User: The target is an outer membrane protein from Aliarcobacter butzleri: MKKTLLKLTTATFLVATMAQAEMVLSVQGTNVEYMNENANGVGISWGFEKTLENKIYSSITFDFDYADIKNQALTGYSGNLKLGYSPLKDLNIYAIGSALTQSYNTTAYGFGYGGGISYNITNSIGLQAEYKTHTMTANSYEYDTSIATAGLKYSF
The starting binder is a nanobody: QVQLQESGGGLVQAGGSLRLSCAASGTTVSSYLMGWYRQAPGKERELVASIYPPGLTNYADSVKGRFTISRDNAKNTVYLQMNSLKPEDTAVYYCAVSKRTYAGYYDRYDYWGQGTQVTVSS

The predicted pose of the binder on its target:
Amino acid sequence: MKKTLLKLTTATFLVATMAQAEMVLSVQGTNVEYMNENANGVGISWGFEKTLENKIYSSITFDFDYADIKNQALTGYSGNLKLGYSPLKDLNIYAIGSALTQSYNTTAYGFGYGGGISYNITNSIGLQAEYKTHTMTANSYEYDTSIATAGLKYSF
Amino acid sequence: QVQLQESGGGLVQAGGSLRLSCAASGTTVSSYLMGWYRQAPGKERELVASIYPPGLTNYADSVKGRFTISRDNAKNTVYLQMNSLKPEDTAVYYCAVSKRTYAGYYDRYDYWGQGTQVTVSS
Repeated sequence: MKKTLLKLTTATFLVATMAQAEMVLSVQGTNVEYMNENANGVGISWGFEKTLENKIYSSITFDFDYADIKNQALTGYSGNLKLGYSPLKDLNIYAIGSALTQSYNTTAYGFGYGGGISYNITNSIGLQAEYKTHTMTANSYEYDTSIATAGLKYSF
Repeated sequence: QVQLQESGGGLVQAGGSLRLSCAASGTTVSSYLMGWYRQAPGKERELVASIYPPGLTNYADSVKGRFTISRDNAKNTVYLQMNSLKPEDTAVYYCAVSKRTYAGYYDRYDYWGQGTQVTVSS
């Protein structure tokens, strides 16, 4: 009961904190390393971010990535938690914890980590670059995959 | 203990076909990177074809469209179907497996078979 109440209280606090956050939408160019191939692709990201007065940056995003390898789709869906610091106005530097579902003929699942940087050019438009690596498990095999992204971030 | 045993080599006339087989034990062909290499006299060993766990395949430019790598998971065997053979394909063909499962090391083949001779006559 105490662990359940603690989990509910933690979730309620996180939701309340993010309710005051800006919505973000990003469009990105990507490079995915998959099975010793490097594939260029595109991605979109949607979520929320907030920078506190003590300069702590936080974000939660959901990403979709698409690339083509040998005329087959390589797709990824990820959920990302980002936590970092705003050392200068409009600049954010952060670490990423991530869960990924990735598909190329078969579907694999995994967890990963990374880092990123963003810079707001205006109140609504910014630049974003990220790098993540995930350890993935499919039914009969394991592998690592990495993704580099760069693109435009819109804040609402 | 990983063991790879190649078979199916031999003498064939130009334009002919051969199928090489690589029976594996101590490893599972669907879980690791499998490859075929060849070495002609006086030349360095070169990659011919490879197959990754999800079925992604790669071929040397010199064999694209003529050779096909495949596997039979039930027999734990990898194949190289070689069609439209040329005298330049004459070499010892080796099967190899990479047992590495972490990032950046799929290209490093840890175990090799003893090889099978393929000779293509004019």
Where do they meet?

Reply: Numbering each chain sequentially, the site spans target E33 to E37, I69, Y104, N105, T135 and N139 to D144, mostly in strands. The binder's CDR2 lies against the target's Y34, M35 and Y104, while CDR3 reaches N36 and D144. All structures and effects here come from comparing computed models, not from measurement.

User: The first round is S31->Q + L56->I + T101->I + Y105->G. On the target, S31 hydrogen-bonds to the S140 backbone, L56 rests on K70 and Y104, T101 grazes E142 to D144, and binder Y105 has no stable partner. What does this do to predicted affinity?

Reply: It raises it, and this variant becomes the parent. I101 packs against target M35, Y141 and Y143 and pairs its backbone with E142 and D144. I56 covers target Y34, M35, E37 and Y104, Q31 bonds to S140, and G105 skims E33 and N36. Binder R100 also gains a salt bridge to target D144. Better burial of nonpolar surface plausibly helps, though no substitution is isolated.

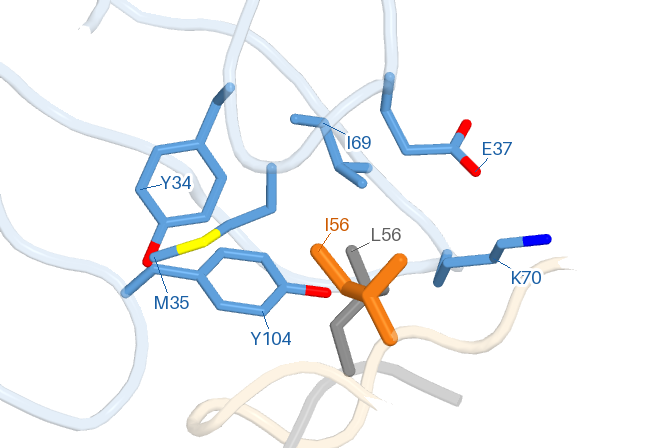
L56->I near target Y34, M35, E37 and Y104, with the old side chain gray, the new one orange and target residues blue. Here and below, any dashes link polar atoms that lie close in one sampled model; the text follows the consensus of the predictions, so the two can differ.

User: What is the expected outcome of P54->H + Y102->W + G105->Y? P54 sits on target Y34, M35 and Y104 and bonds to N105 through its backbone. Y102 brushes target D144, and G105 skims E33 and N36.

Reply: Probably greatly diminished binding, with no reliable pose. Every side chain grows, so crowding or the loss of proline's rigidity may be responsible.

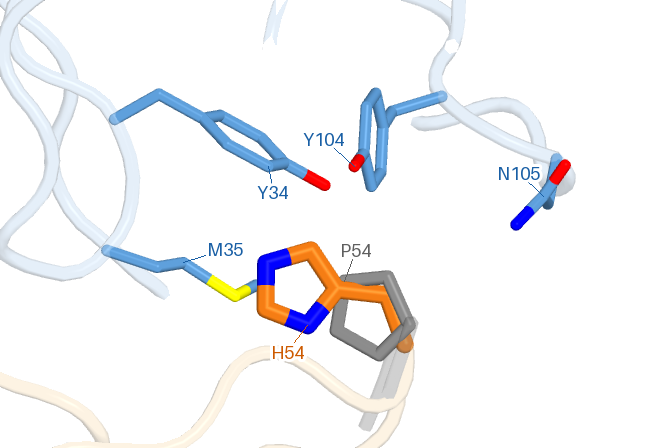
P54->H beside target Y34, M35, Y104 and N105.

User: In Y52->V + P53->Y + I56->T + K99->N, the old residues touch target M35 and N36, Y141, the patch around Y34, and the E142 backbone, respectively. Which way does predicted binding move?

Reply: Sharply downward, and the model finds no convincing placement. Reshaping so much of CDR2 could spoil its nonpolar fit, but the individual effects are unresolved.

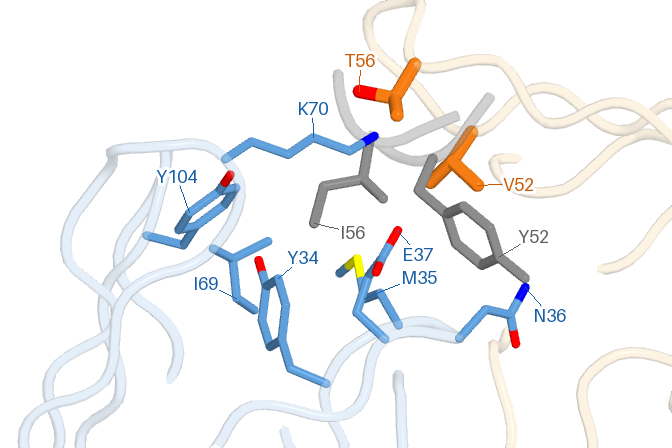
I56->T and Y52->V near target Y34 to E37 and Y104.

User: Sort P54->T + I101->S + A103->V + G104->S as stronger, weaker or unchanged. P54 and I101 both pack on target M35 and nearby tyrosines, A103 grazes E33 and D144, and G104's backbone bonds to E33.

Reply: A much weaker binder is predicted, without a dependable pose. Polar side chains at binder 54 and 101 may cover the target's methionine and rings poorly.

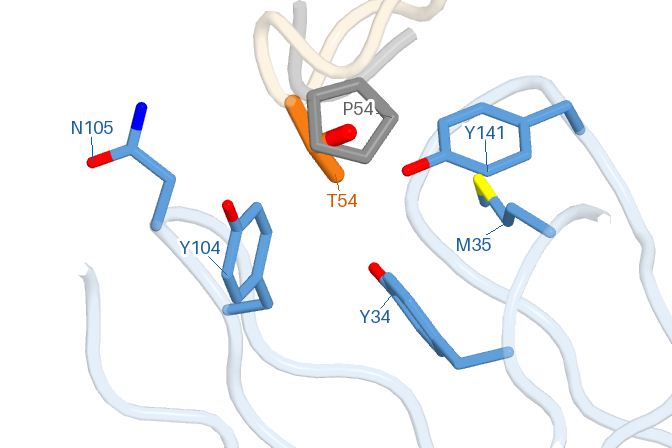
P54->T with target Y34, M35, Y104, N105 and Y141.

User: Weaker or stronger: P53->T + T57->S + I101->V + G104->Y? On the target, P53 leans on Y141, T57 brushes E37 and K70, I101 lies against M35, Y141 and Y143, and G104 bonds to E33.

Reply: Far weaker in the prediction, and the docking is uncertain. Both CDR2 and CDR3 may lose their fit around target Y141.

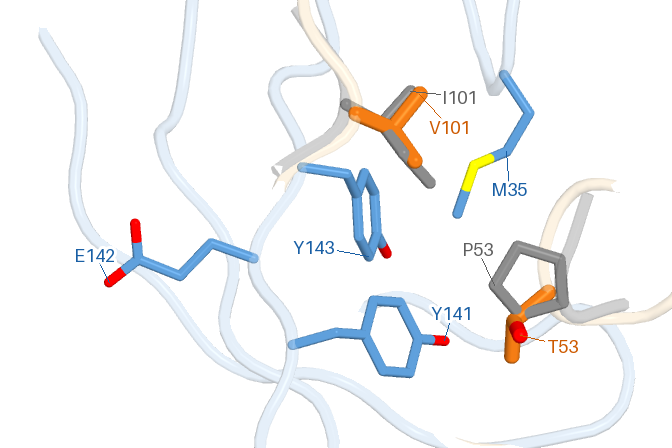
I101->V and P53->T near target M35, Y141 and Y143.

User: I56 covers target Y34, M35, E37 and Y104, I101 holds the strand from Y141 to D144, and G104 bonds to E33. What does I56->L + I101->Y + G104->T do to modelled affinity?

Reply: It lowers it greatly. L56 trades target M35 for K70, and T104 packs on E33. Y101 touches only target D144, without the backbone pairing, and binder Q31 and Y32 lose their holds on target S140 and Y141. The ring seems ill suited to isoleucine's niche.

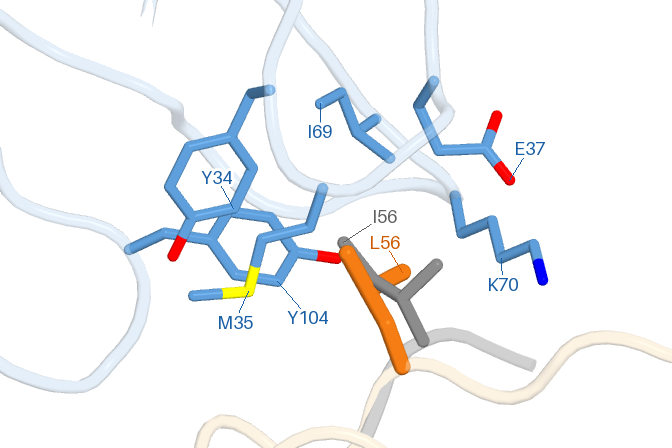
I56->L among target Y34, M35, E37, K70 and Y104.

User: What should we expect from Y52->F + P53->V + I101->F + Y102->M? The originals meet target M35 and N36, Y141, the M35 and tyrosine cluster, and, faintly, D144.

Reply: Probably much poorer binding, with no trustworthy pose. All the replacements are hydrophobic, which suggests that shape matters as well as nonpolar character.

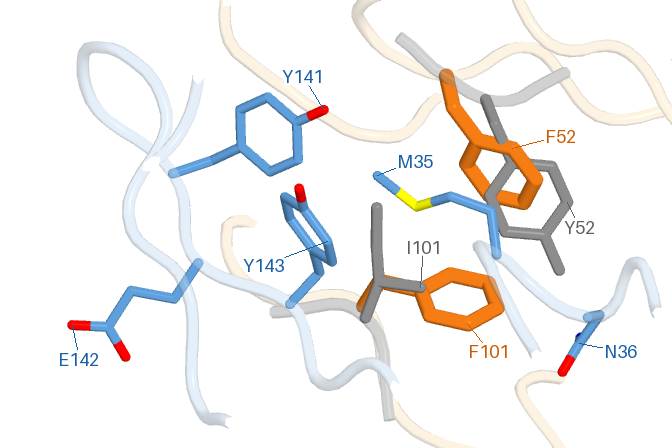
I101->F and Y52->F near target M35, N36, Y141 and Y143.

User: Give the direction for Y32->F + I101->L + A103->R. Y32 rests on target S140 and Y141, I101 grips M35 and the Y141 to D144 strand, and A103 grazes E33 and D144.

Reply: Predicted binding falls steeply. F32 has no lasting contact, R103 only brushes target D144, and L101 keeps just Y141. Binder R100 loses its salt bridge as well. Leucine branches farther from the backbone than isoleucine, which may unsettle the strand pairing.

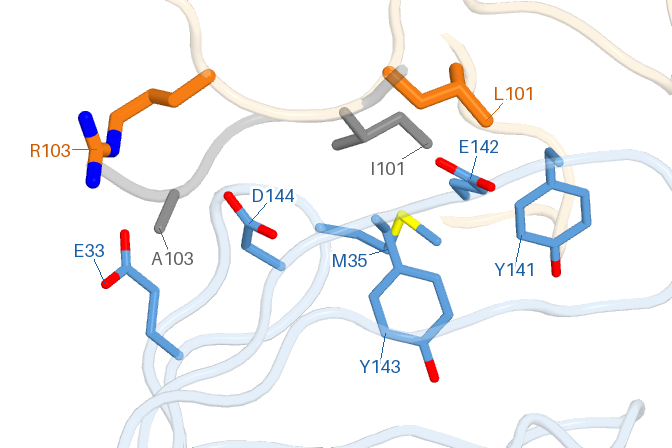
I101->L and A103->R with target E33, M35 and Y141 to D144.

User: P53 and I101 share target Y141, and G104 bonds to target E33. Does P53->W + I101->M + G104->R count as stronger, weaker or unchanged?

Reply: It is predicted to be much weaker, and no pose is credible. Tryptophan and arginine may overfill spaces that held small residues.

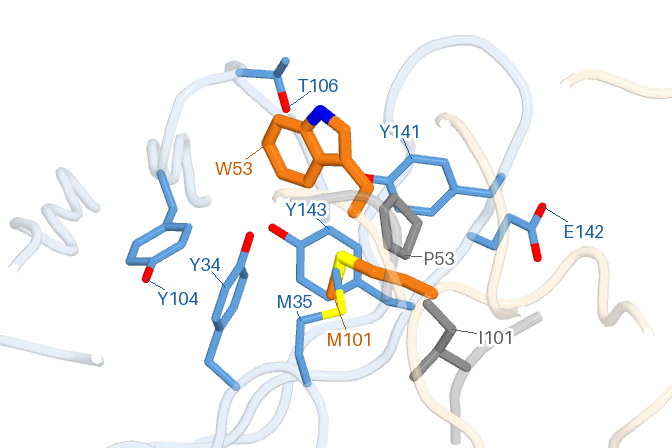
I101->M and P53->W, laid onto the parent's pose, near target M35, Y104, Y141 and Y143.

User: Weaker or stronger with Y52->F + I101->V + G105->M? Y52 packs on target M35 and N36, I101 on M35, Y141 and Y143, and G105 skims E33 and N36.

Reply: Much weaker, by prediction. F52 preserves the tyrosine's contacts, and M105 finds no steady partner. V101 keeps target M35, Y143 and the D144 backbone bond but loses Y141 and the E142 bond. Valine may be too short, and new contacts from binder A103 and Y106 apparently do not compensate.

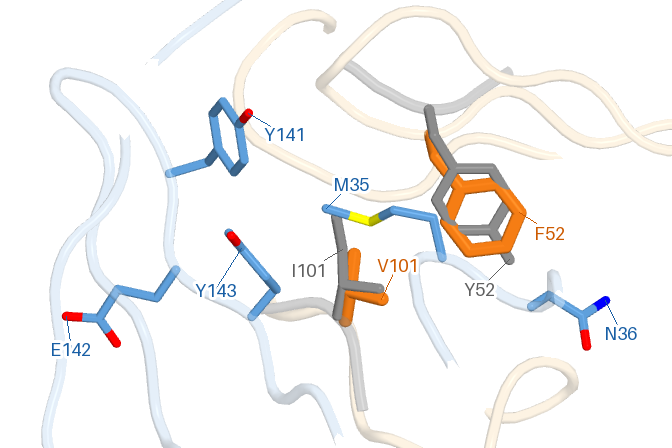
I101->V and Y52->F beside target M35, N36, Y141 and Y143.

User: T57 lightly touches target E37 and K70. What does T57->I do to computed affinity?

Reply: Nothing meaningful, so the parent stays. I57 merely grazes target K70, and binder A103 settles against target D144. Position 57 seems too peripheral for extra nonpolar surface to pay.

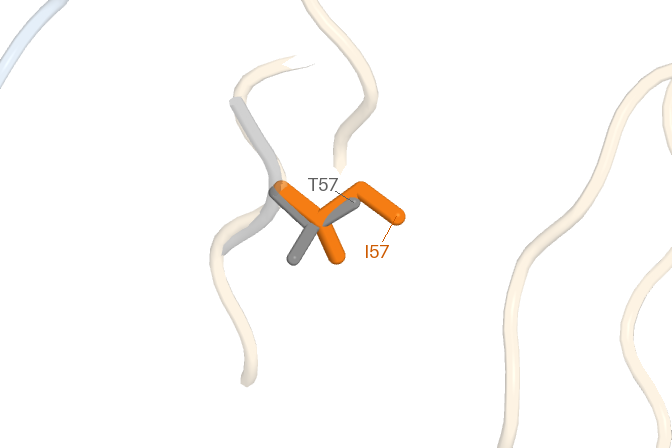
T57->I, with no target residue close enough to be drawn.

User: What is the likely outcome of I56->V + I101->W + G105->S? Both isoleucines pack on target M35 and neighboring tyrosines, while G105 skims E33 and N36.

Reply: Binding is expected to drop heavily, and the model cannot place the binder with confidence. Tryptophan may be too bulky at 101, although the other substitutions could contribute.

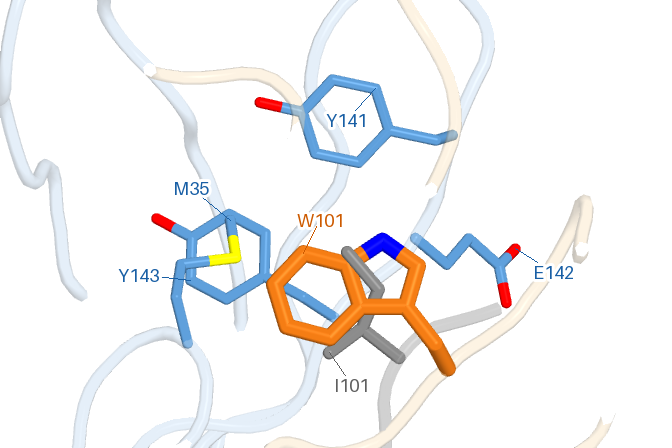
I101->W, laid onto the parent's pose, near target M35 and Y141 to Y143.

User: Which direction for P54->S + I56->L + I101->N? P54 and I56 share target Y34, M35 and Y104, and I101 joins M35 to the Y141 to D144 strand.

Reply: Far downward in the prediction. S54 retains target Y104 and the N105 bond but loses Y34 and M35. L56 exchanges target E37 for K70, while N101 gives up M35 and the D144 backbone bond. Thinner coverage of target M35 is a plausible cause.

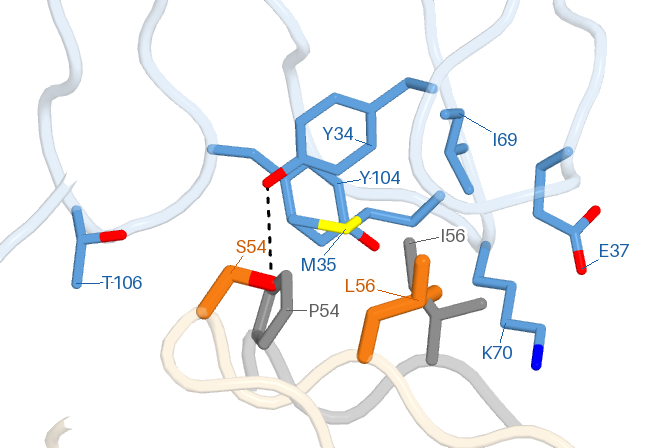
I56->L and P54->S near target Y34, M35, E37, K70 and Y104.

User: Y32 rests on target S140 and Y141. Is Y32->N stronger, weaker or unchanged?

Reply: It is a stronger binder by prediction and becomes the parent. N32 makes no stable target contact, so the contacts do not explain the gain. The ring is evidently dispensable in the model.

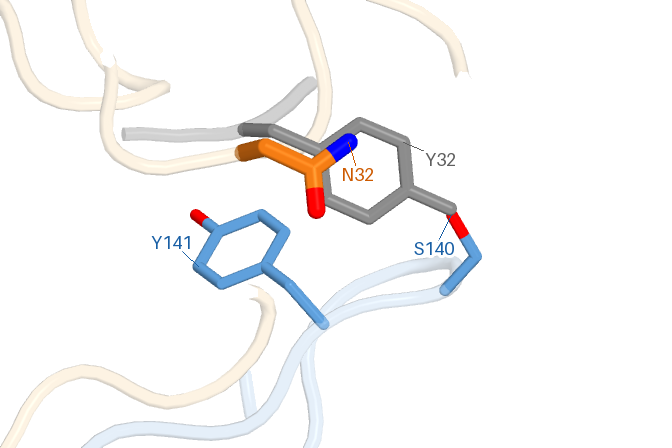
Y32->N beside target S140 and Y141.

User: In this parent, N32 has no steady partner, K99 grazes target Y141 and E142, and Y102 brushes D144. Weaker or stronger: N32->S + K99->N + Y102->F?

Reply: Stronger in the model, so all three carry forward. S32 stays clear of the target, and F102 still only brushes D144. N99 packs on target Y141 and pairs its backbone with E142, which may steady CDR3. K99->N also appears in the unfavorable third round, so its own effect is uncertain.

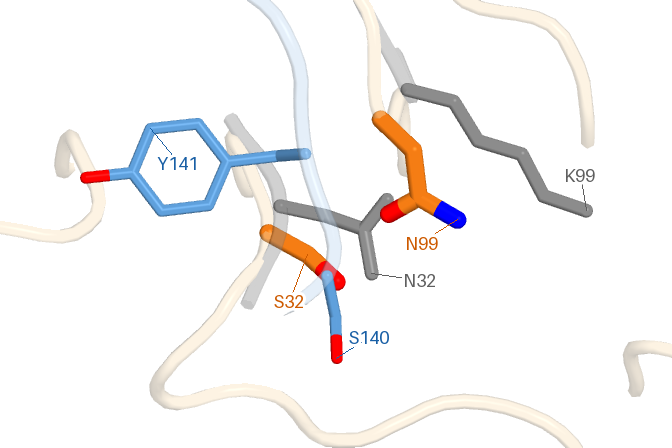
K99->N and N32->S near target S140 and Y141.

User: What does Y52->S + P53->L + I101->L + G104->Q do to predicted affinity? On the target, Y52 covers M35 and N36, P53 and I101 share Y141, and G104 bonds to E33.

Reply: It cuts it severely, leaving no reliable pose. Packing around target M35 and Y141 is probably disturbed from both loops.

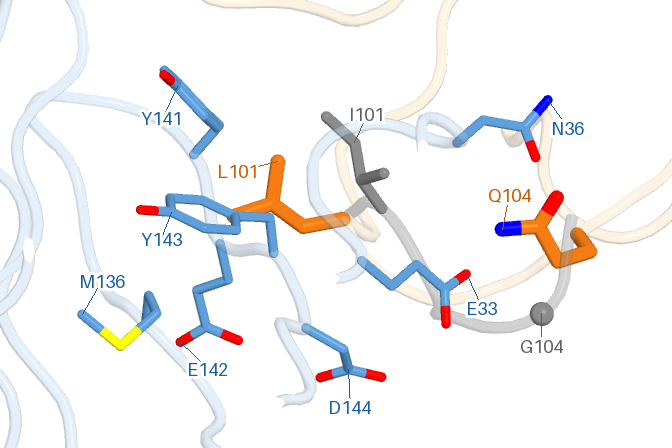
I101->L and G104->Q, laid onto the parent's pose, near target E33, N36 and Y141 to D144.

User: And the expected outcome of Y52->G + P53->A + F102->M? Y52 lies on target M35 and N36, P53 on Y141, and F102 just reaches D144.

Reply: Probably far weaker binding, with no settled placement. Glycine and alanine remove packing surface and may loosen CDR2, so keeping I101 seems insufficient by itself.

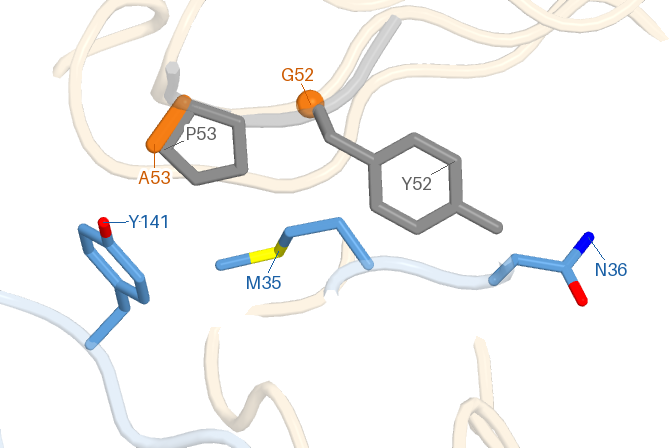
P53->A and Y52->G, laid onto the parent's pose, near target M35, N36 and Y141.

User: Which design is best overall, and what does this target want?

Reply: The best comes from round fifteen and carries S31->Q + Y32->S + L56->I + K99->N + T101->I + Y102->F + Y105->G. It has a confidently modelled interface and is predicted to bind far better than the start.

Its sequence is: QVQLQESGGGLVQAGGSLRLSCAASGTTVSQSLMGWYRQAPGKERELVASIYPPGITNYADSVKGRFTISRDNAKNTVYLQMNSLKPEDTAVYYCAVSNRIFAGGYDRYDYWGQGTQVTVSS

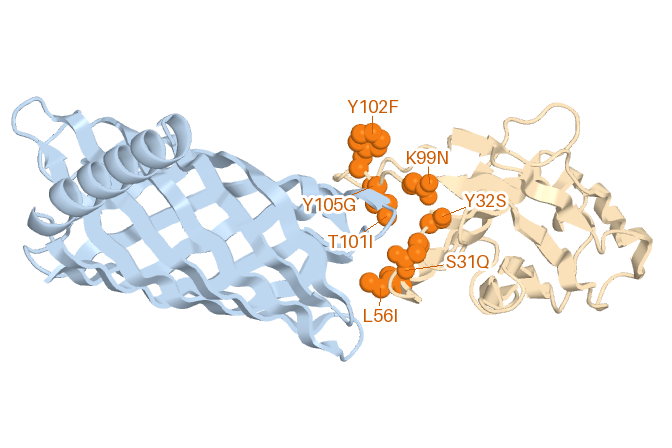
The whole final complex, with the target pale blue, the binder pale orange and side chains that differ from the start as orange spheres.

The predictions favor close nonpolar packing on target M35 and tyrosines 34, 104, 141 and 143, supplied by a ring at binder 52, prolines at 53 and 54, and isoleucines at 56 and 101. They also favor backbone pairing from binder N99 and I101 to the target's E142 to D144 strand, with R100 bridging those acids. Small A103 and G104 add backbone bonds to target D144 and E33, and Q31 rests on target N139 and Y141. A small polar residue suits binder 32, while 57 accepts threonine or isoleucine.

The predictions argue against replacing binder I101, even with leucine or valine, removing either proline, or enlarging G104 or G105. Those substitutions always come with others, so the warning is firmer for the combinations than for any single position.